Substitutions in a minibinder against a homing endonuclease domain protein

The target is a bacterial DOD-type homing endonuclease domain-containing protein.

Target sequence: MIIMQKNVNSQSSTEGLLIAFFERNGCVRLVNEKRREQEGQKYKKGYEVRLVAYSEEELKIMRQLLLRVGFKVGKSYKKHYQIIQPIYGKTAVKWFTGRAKKLSS

Starting binder: QARRGFAASPETQRRLVDAMGDFKELYRRARERGKEERFRERFENLFDFTDEAILEFLDFVEELQ

Structure prediction before any mutation:
């Protein structure tokens, strides 16, 4: 029981840091429901949050923050000199946009 | 300042995010100064995400400036 109190403090710092990374240079993709309905299986976009890392070590920090908050951490990919960590789903989008003071850069 | 949620402050969070964005340069400086093992230790401690670990890492980053 006592250990849970320390985890709560660590969780608060974890959420704050994760949001700070998002506010730095993260972004979201929203689903255009009208267009998805019209295009069916041809519409390829889904709800997505993207975090952007500048190094593998920064990515490791981001991935641990995501795991501690409770997100499913999937495959990252490189884009130019950046590493993109997607987090898929409407729940993730709501979580980040509901806590950030901005939607993204 | 006291440890009353200091690591959760927007300023401290921004400092950490900035330091992590400069990770490659900071690591290179640590190597040049023979402090690679200390840098790795401080970085690994960050994964606890406690106020103390964050502030100790940032203090070490300041030494590398």

Every structure and binding change described here comes from a computer prediction, not a measurement.

Does F43P/F47M give the binder better predicted affinity than the starting design has? No, far poorer. Both phenylalanines sit in binder helix 3 and touch target I61. F43 also meets target E57, while F47 lies against target K60 and Q64 and hydrogen-bonds through its backbone to target R68. The variant has no reliable placement, perhaps because two rings are gone and proline disrupts helices.

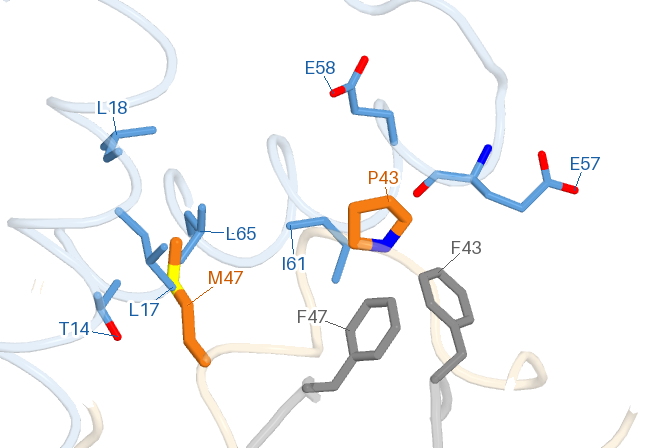
F43P/F47M laid onto the earlier pose near target E57 and I61, with old side chains gray, new ones orange and target residues blue. The close-ups each come from a single predicted structure, whose polar contacts are dashed; only those that persist from model to model count as bonds in the text.

Is predicted binding diminished in the K24Y/F47W variant? Yes, greatly. K24, in binder helix 2, only grazes target Y54 and S55, whereas F47 is central. Tryptophan keeps an aromatic ring but may be too broad for the space beside target I61. With no dependable pose, neither substitution can be singled out.

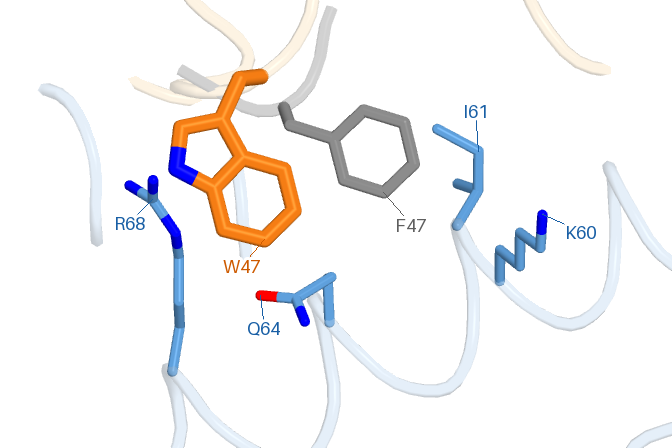
F47W laid onto the earlier pose, with target K60, I61, Q64 and R68.

Is binding lost with F47Y/D48W? Yes, it is predicted to decline sharply. Both original residues hydrogen-bond to target R68 through the backbone. In principle any side chain could keep those bonds, but an added hydroxyl and a bulky indole may unsettle this end of helix 3. The new contacts are uncertain.

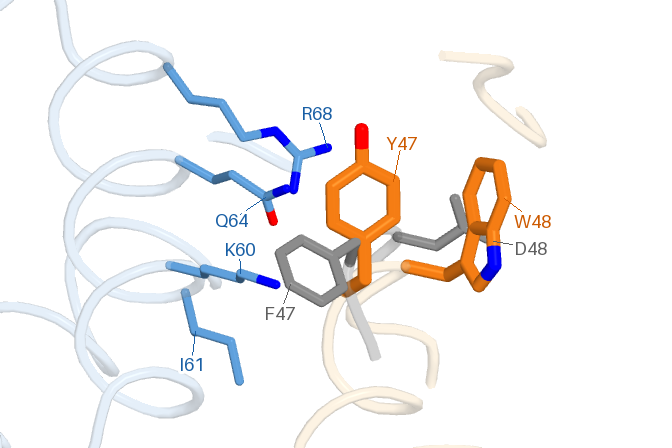
F47Y/D48W beside target K60, I61, Q64 and R68.

Gain, loss or no change from V17K/F47Y? A large predicted loss, with no convincing bound arrangement. V17, in binder helix 2, nestles against target A20, F21 and R24, and its backbone hydrogen-bonds to that arginine. Lysine would bring a positive charge to a partly nonpolar, already positive patch, though F47Y may share the blame.

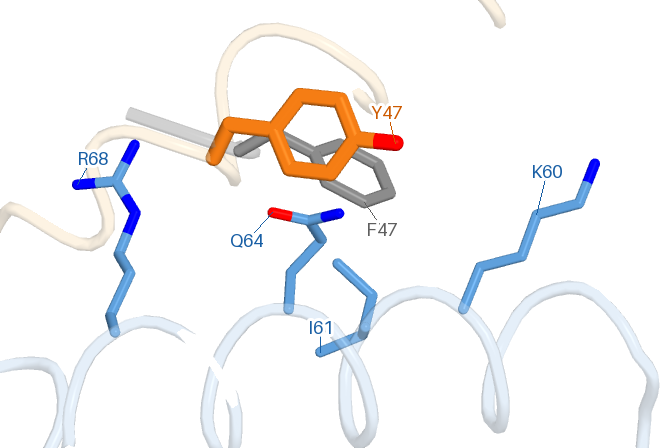
F47Y laid onto the earlier pose, with target K60, I61, Q64 and R68.

Does Q13R/G21V/F43M improve on the incumbent, still the starting design? No, its modelled affinity is far poorer and its position unresolved. In binder helix 2, Q13 rests on target G16 and L17, and the backbone of G21 hydrogen-bonds to target E58. Valine could crowd that close approach, while methionine removes the ring at binder position 43.

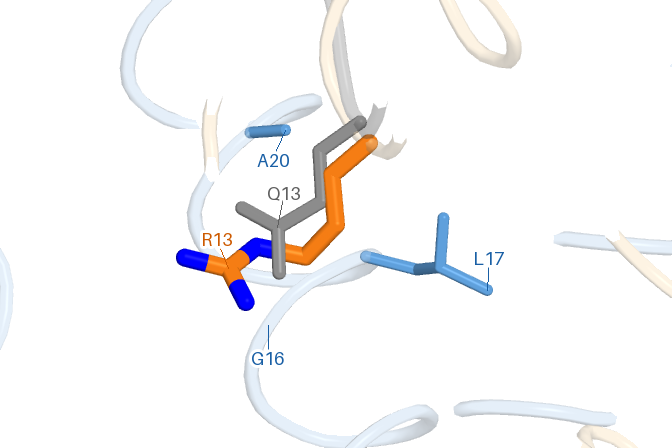
Q13R beside target G16, L17 and A20.

Is binding diminished in the Q13M/V17F/I54Y variant? Yes, the prediction is much worse. Binder Q13 touches target L17, and I54 in helix 4 just brushes it. Large rings replacing I54 and the compact V17 might hold the binder away from this target helix, but no trustworthy pose shows it.

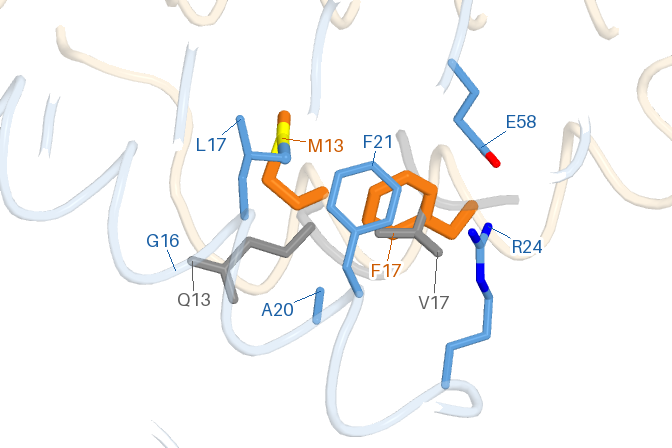
Q13M/V17F near target G16, L17, A20, F21 and R24.

Is binding lost with M20F/F47Y/F49L? Yes, it falls steeply in the prediction. Binder M20 reaches target F21, E58 and I61, and F49, in the loop after helix 3, covers target I61, Q64, L65 and R68. The variant cannot be placed reliably, plausibly because three side chains surrounding target I61 change shape at once.

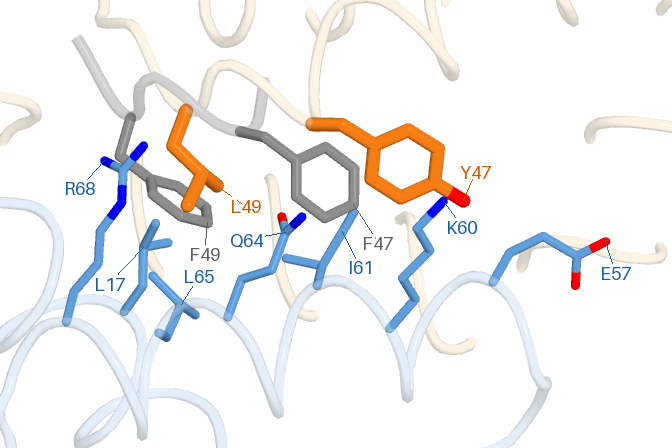
F47Y/F49L near target K60, I61, Q64, L65 and R68.

Gain, loss or no change from K24A/F43S/L46M? A large computed loss, and no settled pose. Binder K24 is peripheral, but F43 and L46 both lean on target I61. Methionine stays hydrophobic, whereas small, polar serine would probably leave part of that isoleucine uncovered.

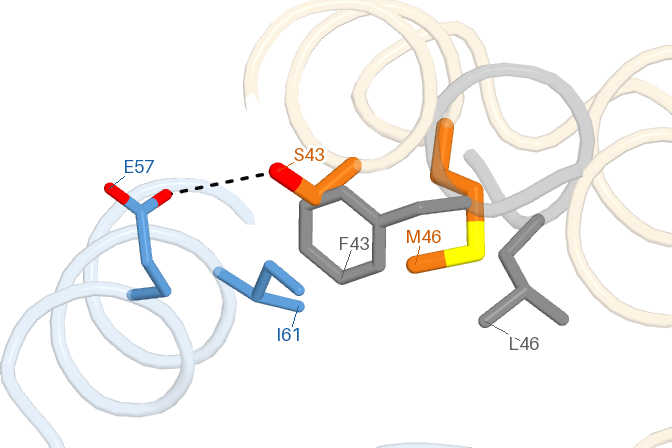
F43S/L46M beside target E57 and I61.

Does V17L/F47L give better affinity than the incumbent has? No, far poorer affinity is predicted, with the docking left uncertain. Leucine is longer than the valine facing target A20 and F21, and lacks the flat ring facing target K60, I61 and Q64. Hydrophobicity alone therefore seems insufficient at one or both sites.

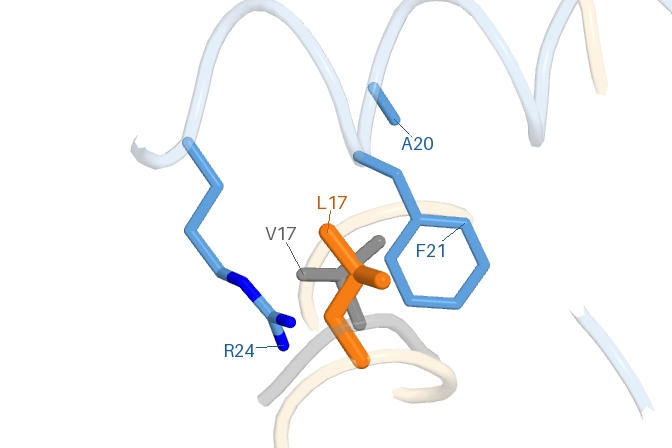
V17L beside target A20, F21 and R24.

Is predicted binding diminished in the F23D/F47T/D48F variant? Yes, severely. F23, in binder helix 2, lies against target E57, which aspartate could repel. Threonine offers much less surface than F47, and D48F adds bulk near target R68. No credible pose separates these effects.

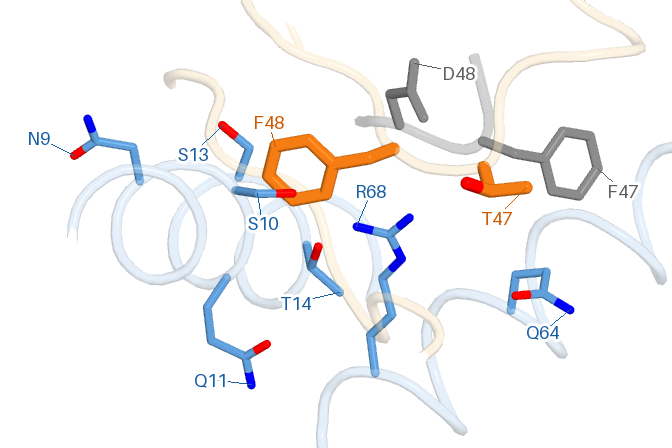
F47T/D48F laid onto the earlier pose, with target residues including S10, S13, Q64 and R68.

Is binding lost with S9T/F23Y? No, it is predicted to improve. Binder position 9 lies in a loop and makes no steady target contact as either residue. Y23 meets target E57 just as F23 does. A ring with a polar tip may suit a glutamate neighbor, but no new hydrogen bond appears, so the contacts leave the gain unexplained. This step becomes the incumbent, and both substitutions carry forward.

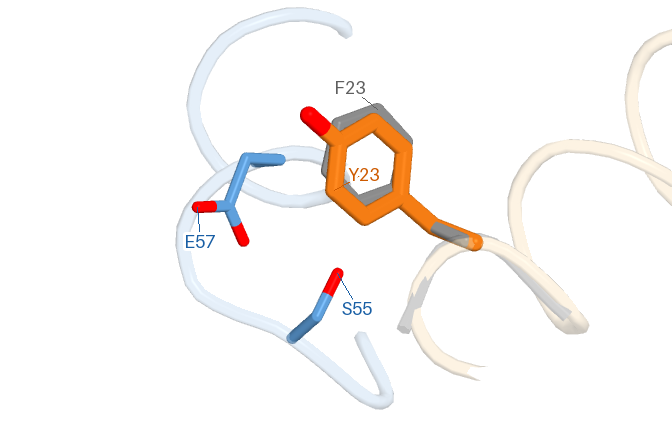
F23Y beside target S55 and E57.

Gain, loss or no change from D18A/M20L/D48S? A predicted gain. Binder L20 keeps methionine's contacts with target E58 and I61 but gives up target F21. S48 preserves the backbone hydrogen bond to target R68, and position 18 has no steady target contact before or after. Alanine may stabilize helix 2 and leucine may fit with less flexibility, though neither is tested alone. All three join the incumbent.

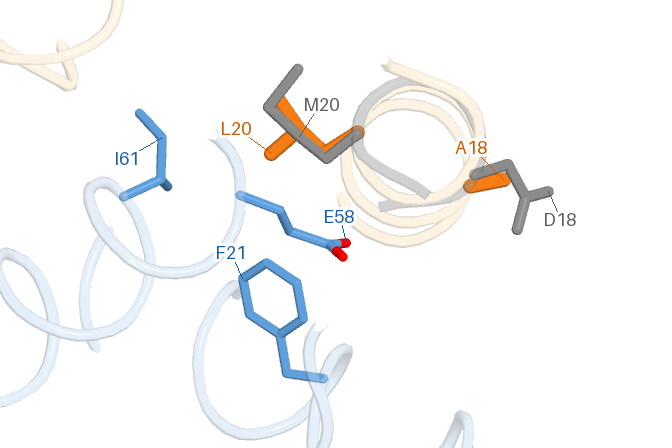
D18A/M20L near target F21, E58 and I61.

Does A7K/Q13H/K24P give better modelled affinity than this incumbent has? No, far poorer, and the bound arrangement is unclear. A7, in binder helix 1, makes no lasting target contact. Histidine alters the side chain lying over target G16 and L17. Binder K24 now rests on target S55, and proline there would be expected to distort helix 2.

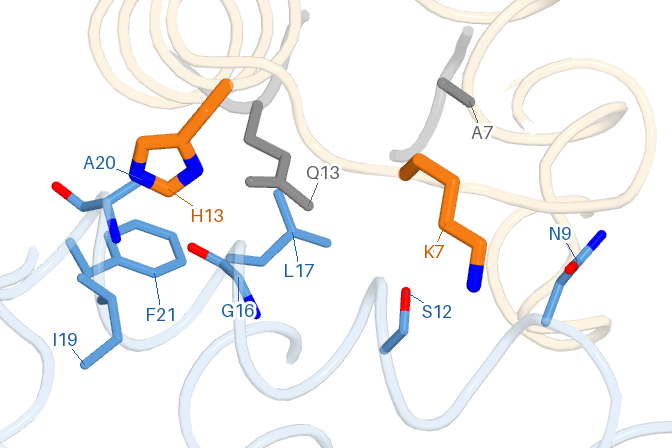
A7K/Q13H laid onto the earlier pose, with target residues including G16, L17 and A20.

Is binding diminished in the E32R/E52L variant? Yes, markedly so in the prediction. Neither position, in binder helices 2 and 4, steadily touches the target before or after, yet the pose shifts and binder K24 leaves target S55. Direct contacts do not explain this. Replacing two acids, one with arginine, might weaken attraction to a target rich in basic residues or disturb the binder's fold.

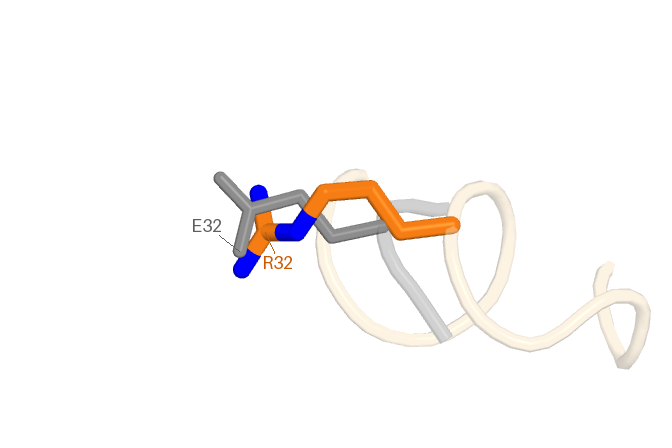
E32R, with no target residue close enough to be drawn.

Is binding lost with K24A/F49Y/I54V? Yes, predicted binding drops heavily. Binder A24 no longer reaches target S55, and V54 loses isoleucine's light touch on target S13 and L17. Y49 keeps target L65 and R68 but loses I61 and Q64, and binder F47's backbone bond to target R68 disappears. The added hydroxyl may displace the ring, although the two shortened side chains could also contribute.

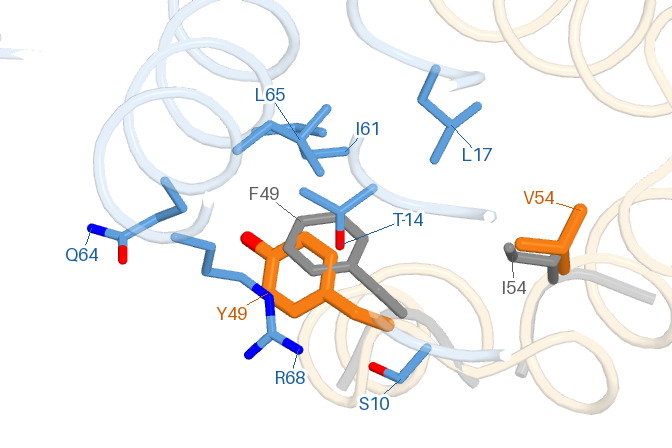
F49Y/I54V near target L17, I61, Q64, L65 and R68.

Gain, loss or no change from V17Y/G21K? A large predicted loss, without a reliable pose. Both original residues bring the binder's backbone within hydrogen-bonding distance of the target, V17 to R24 and G21 to E58. Larger side chains probably obstruct that approach, which fits every variant tried at either position.

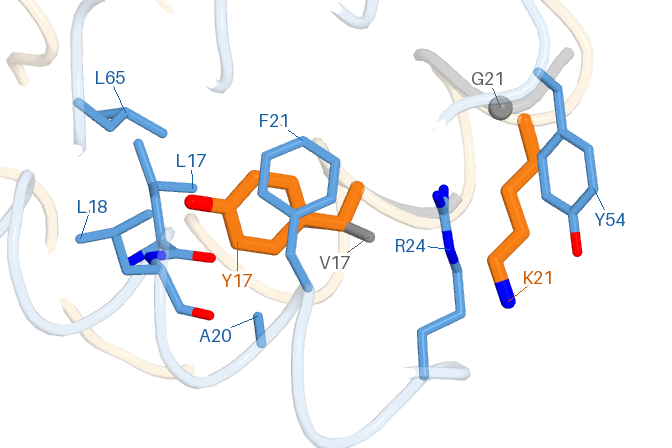
V17Y/G21K laid onto the earlier pose, with target residues including A20, F21 and R24.

The best design overall carries S9T/D18A/M20L/F23Y/D48S. It is predicted to bind far better than the start, with a confidently modelled interface.

Final binder: QARRGFAATPETQRRLVAALGDYKELYRRARERGKEERFRERFENLFSFTDEAILEFLDFVEELQ

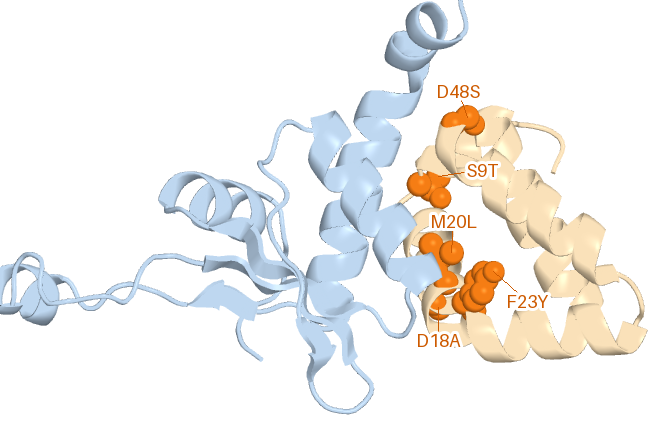
The final complex, with the target pale blue, the binder pale orange and side chains that differ from the start as orange spheres.

What does this target want from a binder? The predictions favor a hydrophobic cluster around target I61, supplied by binder L20, F43, L46, F47 and F49. Every variant replacing one of those three phenylalanines fares far worse, though always alongside other substitutions. Along the target's other contacting helix, the favored design keeps binder Q13 and L16 on target L17, and compact V17 against target A20 and F21. It also keeps glycine at binder position 21, an aromatic ring at 23 beside target E57, lysine at 24 by target S55, and a small polar residue at 48, with the backbone of 47 and 48 bonded to target R68.

The predictions argue against bulk at binder positions 17, 21 and 48, proline within the contacting helices, and reshaping the phenylalanine cluster. They also advise against replacing binder E32 and E52 together, even though neither steadily touches the target.